Researcher: The target is an LCCL domain-containing protein from Rotaria, possibly just one domain of it: MIKYSFLATTSAVAAPSNMVGYRGNIGQSYIFLVTGSVSGAIWGTNIYTDDSNLGAAAVHAGVIQNNQAGLITVTMLAAQSSYTSTTRYGITSFSYGFWWGSYSITSATG

The starting nanobody, numbered sequentially along its chain, is: QVQLVESGGGLVQAGGSLRLSCAASGSISSFLNTGWYRQAPGKQRELVAVINNGGDTYYADSVEGRSTISSDNAKNTVYLQLSSLKPEDTAVYYCNADRNDPGDPSRRVAYWGQGTQVTVSS

Modelled complex:
Amino acid sequence: MIKYSFLATTSAVAAPSNMVGYRGNIGQSYIFLVTGSVSGAIWGTNIYTDDSNLGAAAVHAGVIQNNQAGLITVTMLAAQSSYTSTTRYGITSFSYGFWWGSYSITSATG
Amino acid sequence: QVQLVESGGGLVQAGGSLRLSCAASGSISSFLNTGWYRQAPGKQRELVAVINNGGDTYYADSVEGRSTISSDNAKNTVYLQLSSLKPEDTAVYYCNADRNDPGDPSRRVAYWGQGTQVTVSS
């Protein structure tokens, strides 16, 4: 199974619901096909707890729209001591204290 | 509902030690994370230490090497041992715990104690 950069192959990896399974892979990026959502729980703004719903975080980050399928690039980041709540694009993230892992999202090229 | 009650705070001389306790009204094995935060006058609340169900720990840089977090599941209590205390450690220390919402496992809830004052004199 291809779980890595889309640049190395022609197939995208099926998206997980969150990124907990990738915890510890700090600095590594993954390309997924996701459908945007406004109903999943997310914590943070631009940097999200790794158990944040991936499709909802993608909408909140402004990378894809609600109900839109699209390719996103997810980059794993280290544990953060806090996460900030904001409302963007129809979804409100929660604030939080410490969480063991995090990620950020950008749009994928291609 | 879960209640968290801190104890063990007080006045201590610089270089001294304290052990803070956080007693939970329910089983601590049901929490994802339990930890300690502190807030000094005029400052934002900051993380001190966290422990999870698996026994993994994380310490803020400001207390690493001078603190130990541990849990006693039988007593439903989490401890923070502070040593080599400095005046800069003066703060209200808050116990915090989180778990999946029992009514909605896709959500998390966090609980906070009322805090215990630690004052370190020179």

Modeller: All structures and outcomes here are computed predictions, untested by experiment.

Researcher: What does Asn52→Trp/Tyr58→Ile do in the binder's CDR2?

Modeller: It ranks lower than the starting design. Both original residues lie against target Trp100, and Tyr58 also meets target Phe98. The variant has no reliable pose, so I can only infer that added bulk or the lost ring spoils this fit.

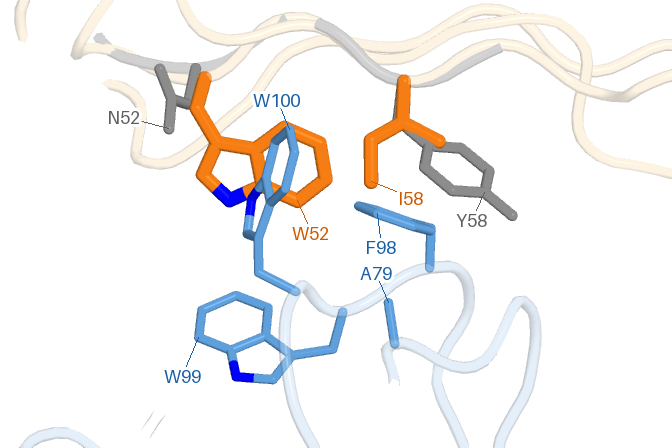
Asn52→Trp/Tyr58→Ile overlaid on the earlier pose near target Phe98 and Trp100, with old side chains gray, new ones orange and target residues blue. The close-ups each come from a single predicted structure, whose polar contacts are dashed; the discussion ignores those that don't recur across predictions.

Researcher: And Val50→Met/Arg108→Val?

Modeller: The predicted effect is negative. Val50 in CDR2 touches target Phe98 and Trp100. Arg108 in CDR3 rests against target Trp43, Tyr96 and Trp99 and forms a salt bridge with target Asp51. Valine offers neither that reach nor that charge, a plausible cost, though the new placement is uncertain.

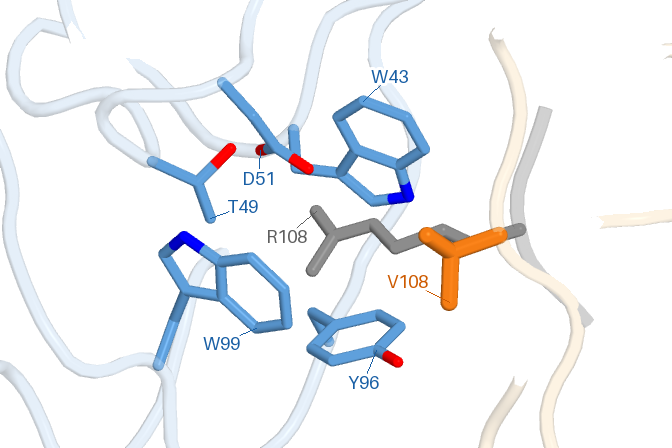
Arg108→Val overlaid on the earlier pose, with target Trp43, Asp51, Tyr96 and Trp99.

Researcher: How about Asn52→Tyr/Asp98→Arg?

Modeller: That is computed to be unfavorable. Asp98 in CDR3 originally touches and hydrogen-bonds to target Tyr96. Arginine reverses its charge, while tyrosine puts a ring beside target Trp100. Without a trustworthy pose, I cannot tell which matters.

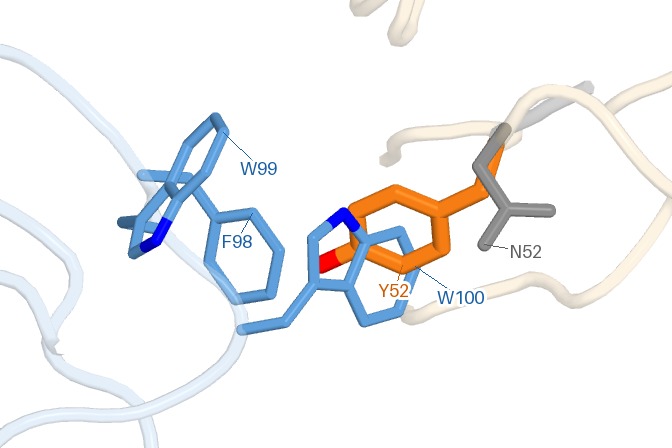
Asn52→Tyr overlaid on the earlier pose, with target Phe98, Trp99 and Trp100.

Researcher: What comes of Ile51→Leu/Asp56→Gly, both in CDR2?

Modeller: The design ranks lower. Ile51 only grazes target Trp100, whereas Asp56 sits against it. Glycine removes that side chain and may loosen the loop, but no clear pose emerges to support this.

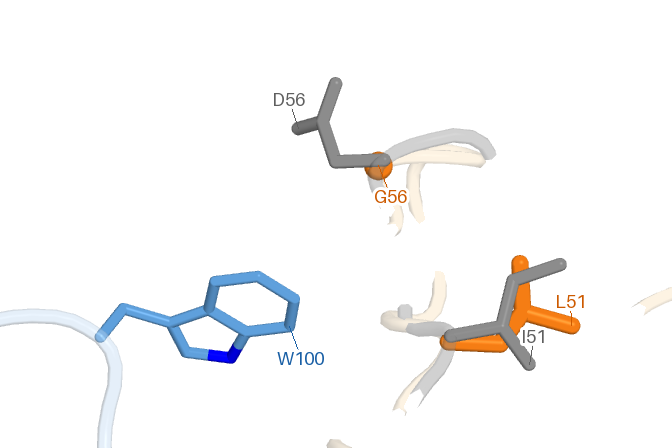
Ile51→Leu/Asp56→Gly beside target Trp100.

Researcher: And Asn52→Ser/Asp56→Ile?

Modeller: The ranking is essentially unchanged, so the starting design stays. Both new residues contact target Trp100, as the old ones do. That suggests the contact needs neither an amide at binder position 52 nor a charge at 56.

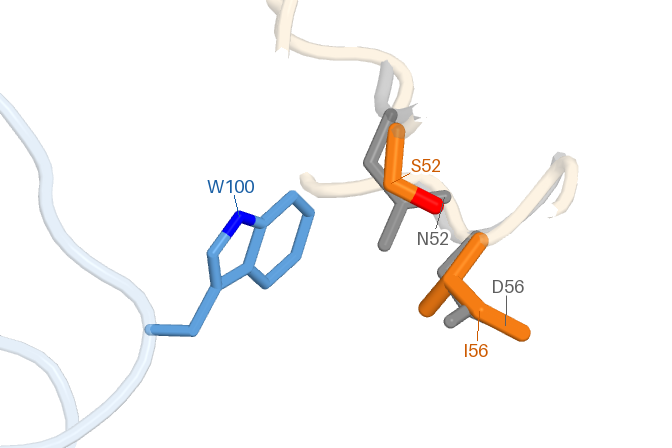
Asn52→Ser/Asp56→Ile beside target Trp100.

Researcher: What about Ser106→Tyr/Arg108→Lys in CDR3?

Modeller: The predicted effect is strongly positive, making this the best design so far. Lysine keeps the salt bridge to target Asp51 and the contacts with target Trp43, Tyr96 and Trp99. It also packs against Asp51 and adds a hydrogen bond to target Thr49. Its hydrocarbon stem suits aromatic neighbors, and its charged tip suits polar ones. Tyr106, like the serine, only brushes target Ala41 and Trp43. The contacts point toward lysine, but the edits are not separated.

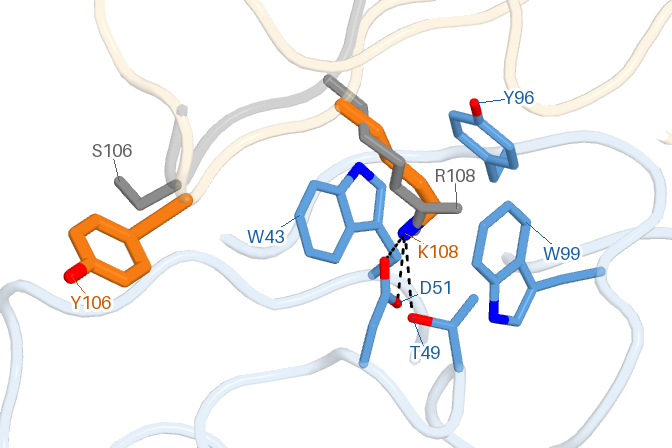
Ser106→Tyr/Arg108→Lys with target Trp43, Thr49, Asp51, Tyr96 and Trp99.

Researcher: With those carried forward, what does Asn52→Arg/Asp56→Leu do?

Modeller: It is computed to be about neutral and is not kept. Both positions still meet target Trp100, so a long, flexible residue can fit at binder position 52. Arg52 also comes near the like-charged target Arg23, which might offset any benefit.

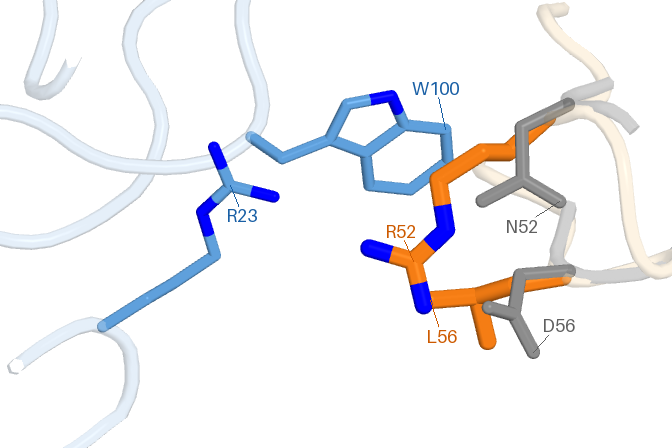
Asn52→Arg/Asp56→Leu with target Arg23 and Trp100.

Researcher: And Asp98→Gln/Lys108→Arg?

Modeller: This ranks far lower than the best design so far. Both edits alter residues that touch target Tyr96: glutamine removes a negative charge, and arginine replaces lysine's compact tip with a broad one. The resulting pose is too uncertain to show which contacts survive.

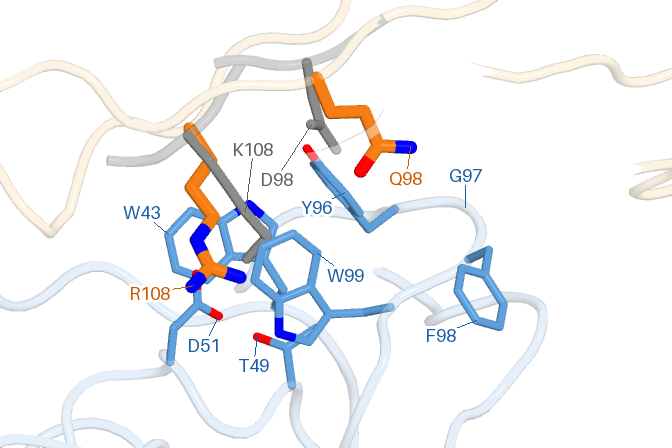
Asp98→Gln/Lys108→Arg overlaid on the earlier pose, with target Thr49, Asp51 and Tyr96.

Researcher: How does Asn52→Ser/Arg107→Leu fare?

Modeller: The predicted effect is positive, and both edits join the best design so far. Ser52 keeps the contact with target Trp100. In CDR3, Arg107 lies against target Ala41 and Phe94, whereas leucine meets target Trp43 and Phe94. A nonpolar side chain plausibly suits those two rings. Ser52 appeared earlier in a neutral pair, which hints that leucine contributes more without isolating it.

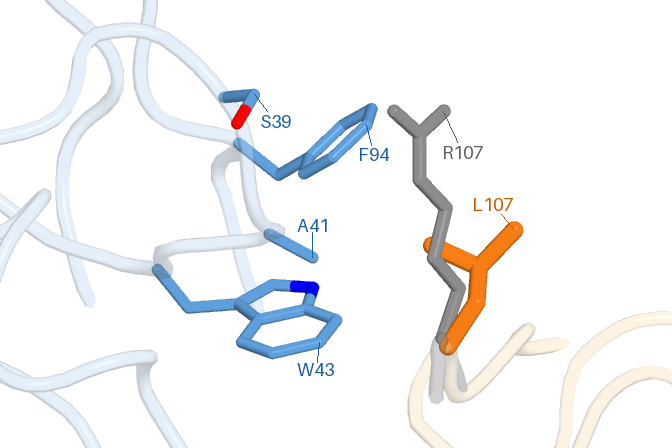
Arg107→Leu with target Ala41, Trp43 and Phe94.

Researcher: From there, what about Ser52→Ile/Thr57→Leu in CDR2?

Modeller: That is computed to be strongly unfavorable. Ile52 reaches target Phe98 as well as Trp100, while Leu57 gives up threonine's faint contact with Trp100. Meanwhile binder Asn33 loses its hydrogen bond to that tryptophan, and binder Val50 and Asp56 lose their packing against it. The edits seem to gain one contact by disturbing several others.

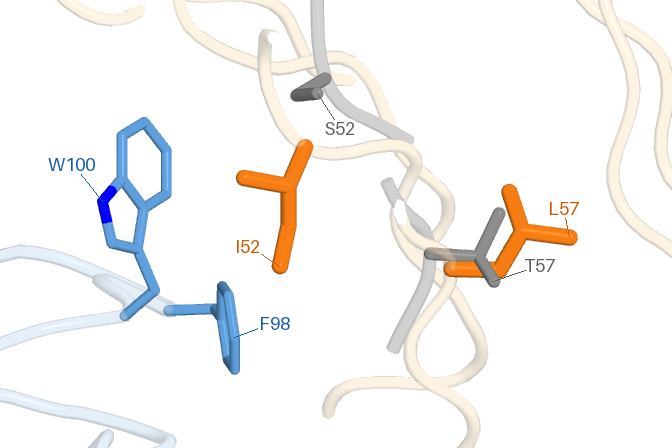
Ser52→Ile/Thr57→Leu with target Phe98 and Trp100.

Researcher: And Leu107→Pro/Ala110→Asn in CDR3?

Modeller: The design ranks lower. Proline keeps target Trp43 but trades target Phe94 for Ala41. Asn110 retains alanine's contact with target Tyr96 and adds a hydrogen bond to the backbone of target Gly97, while binder Val50 loses target Trp100. The lost packing, or proline's constraint on the loop, may outweigh the new bond.

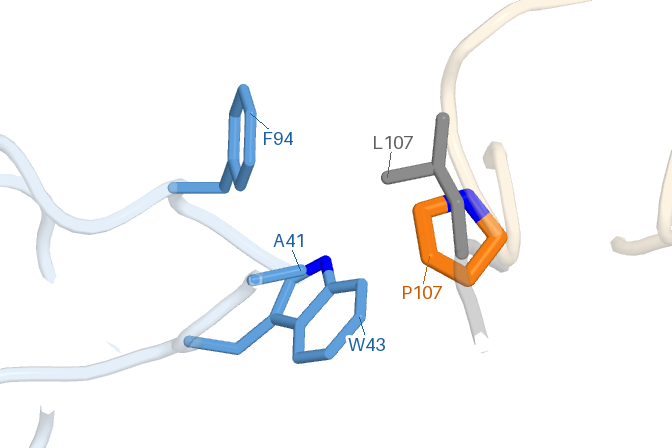
Leu107→Pro with target Ala41, Trp43 and Phe94.

Researcher: What happens with Asn33→Met/Val50→Trp?

Modeller: The predicted effect is strongly negative. Asn33 in CDR1 touches and hydrogen-bonds to target Trp100, and methionine is a poor substitute for that polar amide. Tryptophan also needs much more room than Val50 takes beside target Phe98 and Trp100. Either could matter, but there is no dependable pose to inspect.

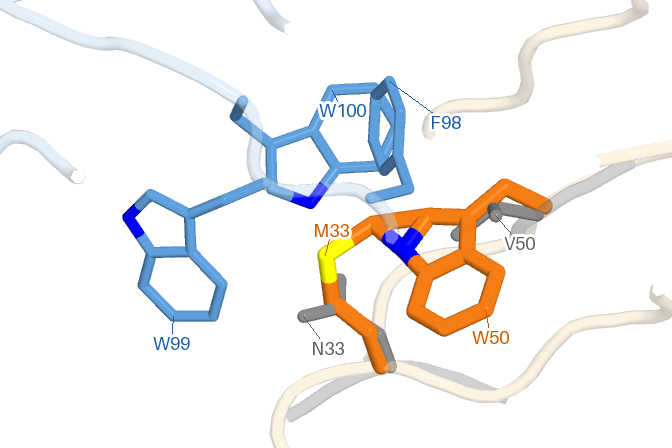
Asn33→Met/Val50→Trp overlaid on the earlier pose, with target Phe98, Trp99 and Trp100.

Researcher: And Asn33→Trp/Ser52→Ile?

Modeller: It ranks far lower, with no settled placement on the target. Two small polar residues touching target Trp100 become larger and more hydrophobic. Crowding or loss of the Asn33 hydrogen bond is plausible, though both edited positions also feature in other poorly ranked pairs, so neither can be singled out.

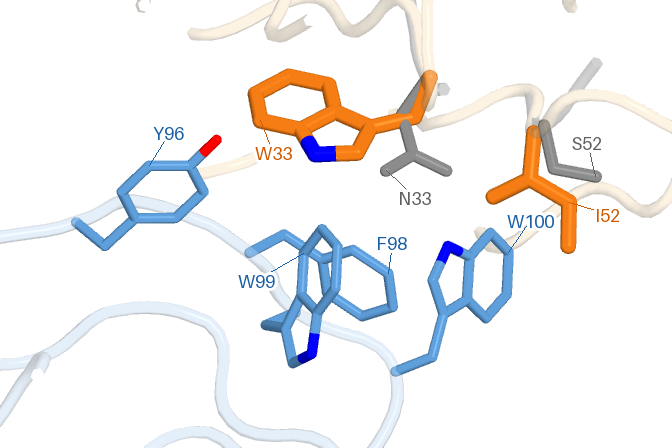
Asn33→Trp/Ser52→Ile overlaid on the earlier pose, with target Phe98, Trp99 and Trp100.

Researcher: What does Asn100→Tyr/Leu107→Phe do in CDR3?

Modeller: It is computed to be favorable and becomes the best design so far. Binder Asn100 has no consistent target contact, but tyrosine hydrogen-bonds to target Asp51 and rests against both it and target Trp99. A ring tipped with a hydroxyl suits an aromatic and an acid side by side. Phe107 keeps leucine's contacts with target Trp43 and Phe94. Either edit may contribute.

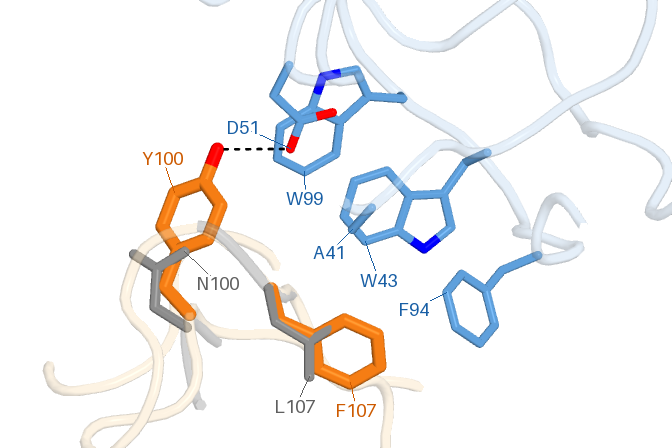
Asn100→Tyr/Leu107→Phe with target Trp43, Asp51, Phe94 and Trp99.

Researcher: Building on that, how about Leu32→Tyr/Lys108→Arg?

Modeller: The predicted effect is negative. In CDR1, Tyr32 keeps leucine's contact with target Trp99 and gains a hydrogen bond to target Arg23. Arg108 holds the salt bridge to target Asp51 and the hydrogen bond to target Thr49, so that bond is not unique to lysine. However, it no longer packs against Asp51, and binder Phe107 loses target Trp43. Lysine's advantage may be one of fit.

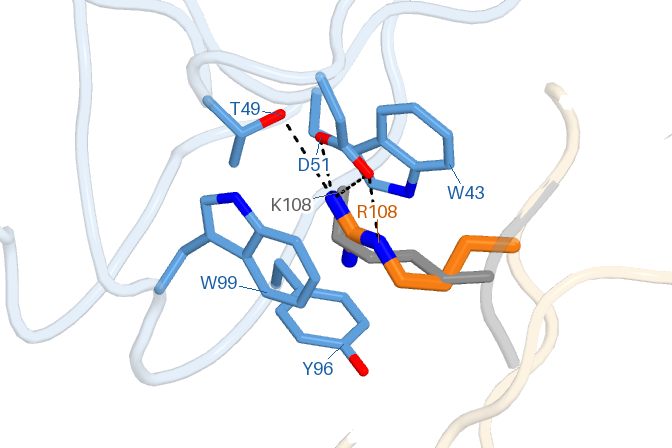
Lys108→Arg with target Trp43, Thr49, Asp51, Tyr96 and Trp99.

Researcher: And Asp98→Gln/Lys108→Arg, now with binder Tyr100 and Phe107 present?

Modeller: Again it ranks far lower. Gln98 still touches and hydrogen-bonds to target Tyr96, and Arg108 behaves as in the previous design, with Phe107 again losing target Trp43. In addition, the binder's framework Tyr37 loses its contact with target Gly97 and its hydrogen bond to the backbone of target Phe98. Glutamine's extra length may shift the binder, although this is not tested alone.

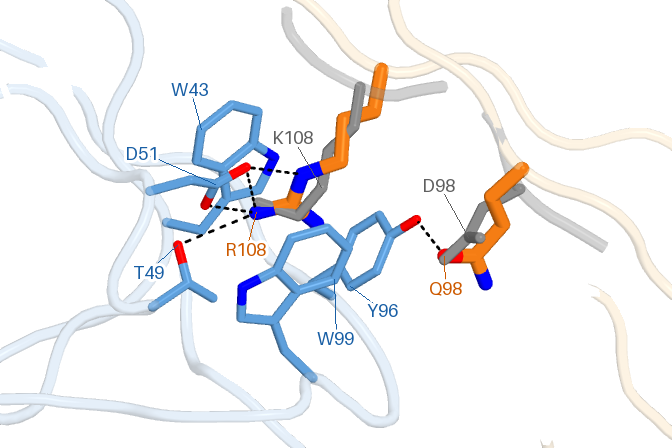
Asp98→Gln/Lys108→Arg with target Trp43, Thr49, Asp51, Tyr96 and Trp99.

Researcher: What about Asp98→Phe/Phe107→Ile?

Modeller: That pair is computed to be highly unfavorable. Phe98 on the binder touches target Tyr96 but cannot make aspartate's hydrogen bond. Ile107 keeps target Phe94 and loses target Trp43. Binder Tyr37 also loses target Gly97, and Lys108 its bond to target Thr49, so the disturbance appears to spread beyond the edited positions.

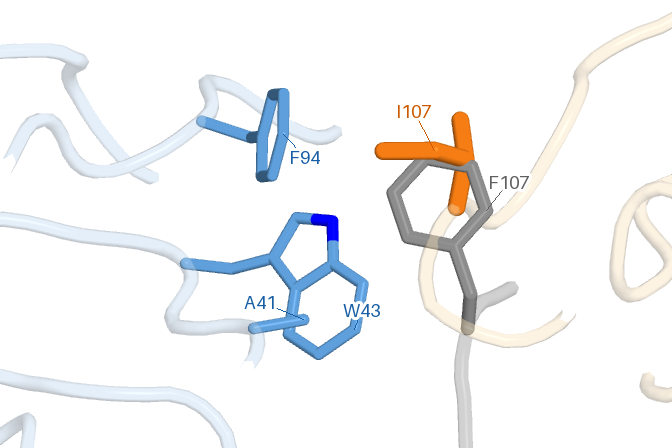
Phe107→Ile with target Ala41, Trp43 and Phe94.

Researcher: And Asp98→Glu/Tyr100→Trp?

Modeller: The predicted effect is negative, by a large margin. Glutamate preserves the charge, the contact with target Tyr96 and the hydrogen bond to it, so the contacts reveal no cost there. The binder's new tryptophan still touches target Asp51 but loses tyrosine's hydrogen bond to it and the contact with target Trp99. Those losses could explain the drop, though glutamate's length may also matter.

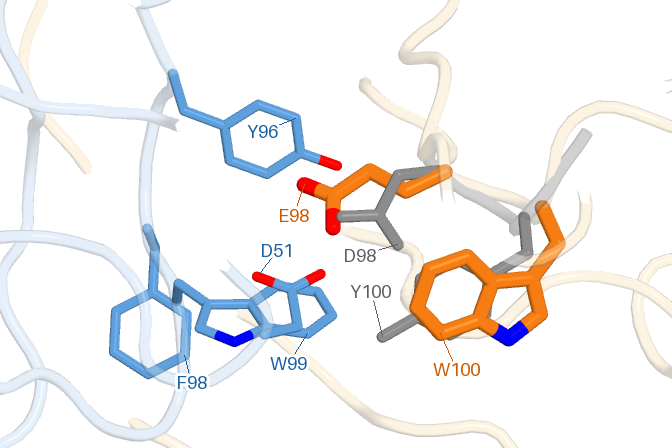
Asp98→Glu/Tyr100→Trp with target Asp51, Tyr96 and Trp99.

Researcher: Which design is best overall?

Modeller: The one carrying Asn52→Ser/Asn100→Tyr/Ser106→Tyr/Arg107→Phe/Arg108→Lys. It ranks far higher than the start, and its interface is predicted with confidence. Its sequence is: QVQLVESGGGLVQAGGSLRLSCAASGSISSFLNTGWYRQAPGKQRELVAVISNGGDTYYADSVEGRSTISSDNAKNTVYLQLSSLKPEDTAVYYCNADRYDPGDPYFKVAYWGQGTQVTVSS

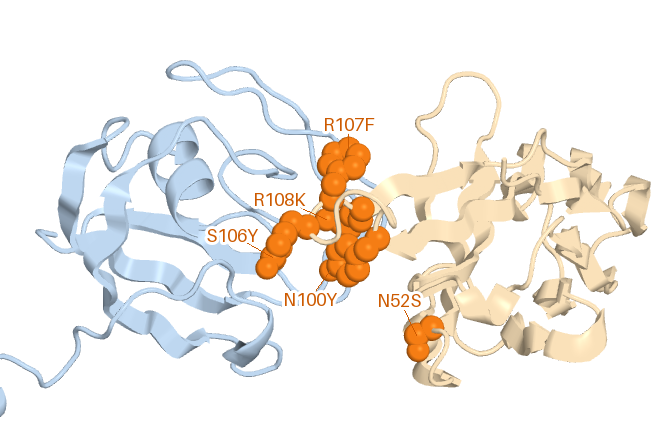
The whole final complex, with the target pale blue, the binder pale orange and side chains that differ from the start as orange spheres.

Researcher: So what does this target want from a binder?

Modeller: The predictions favor close packing around its aromatic loop residues, with a few well-placed polar groups. In the binder's CDR3, they favor lysine at 108, reaching past target Trp43, Tyr96 and Trp99 to Asp51 and Thr49. Tyrosine at 100 spans target Asp51 and Trp99, and phenylalanine or leucine at 107 spans target Trp43 and Phe94. Short, acidic Asp98 bonds to target Tyr96, with Ala110 alongside. Tyr106 comes with the largest gain but has little contact.

Around target Phe98 and Trp100, they favor keeping binder Asn33 for its hydrogen bond, compact Val50 and aromatic Tyr58. Framework Tyr37 bonds to the target backbone, Leu47 rests on target Ser81 and Phe98, and Leu32 covers target Trp99. Binder positions 52 and 56 are more tolerant, accepting serine or arginine at the former and isoleucine or leucine at the latter.

Since every edit comes paired, the cautions are inferences. The predictions argue against replacing binder Asp98, enlarging Asn33 or Val50, putting an aromatic or isoleucine at 52, restoring arginine at 108, or gaining one new contact at the expense of established packing.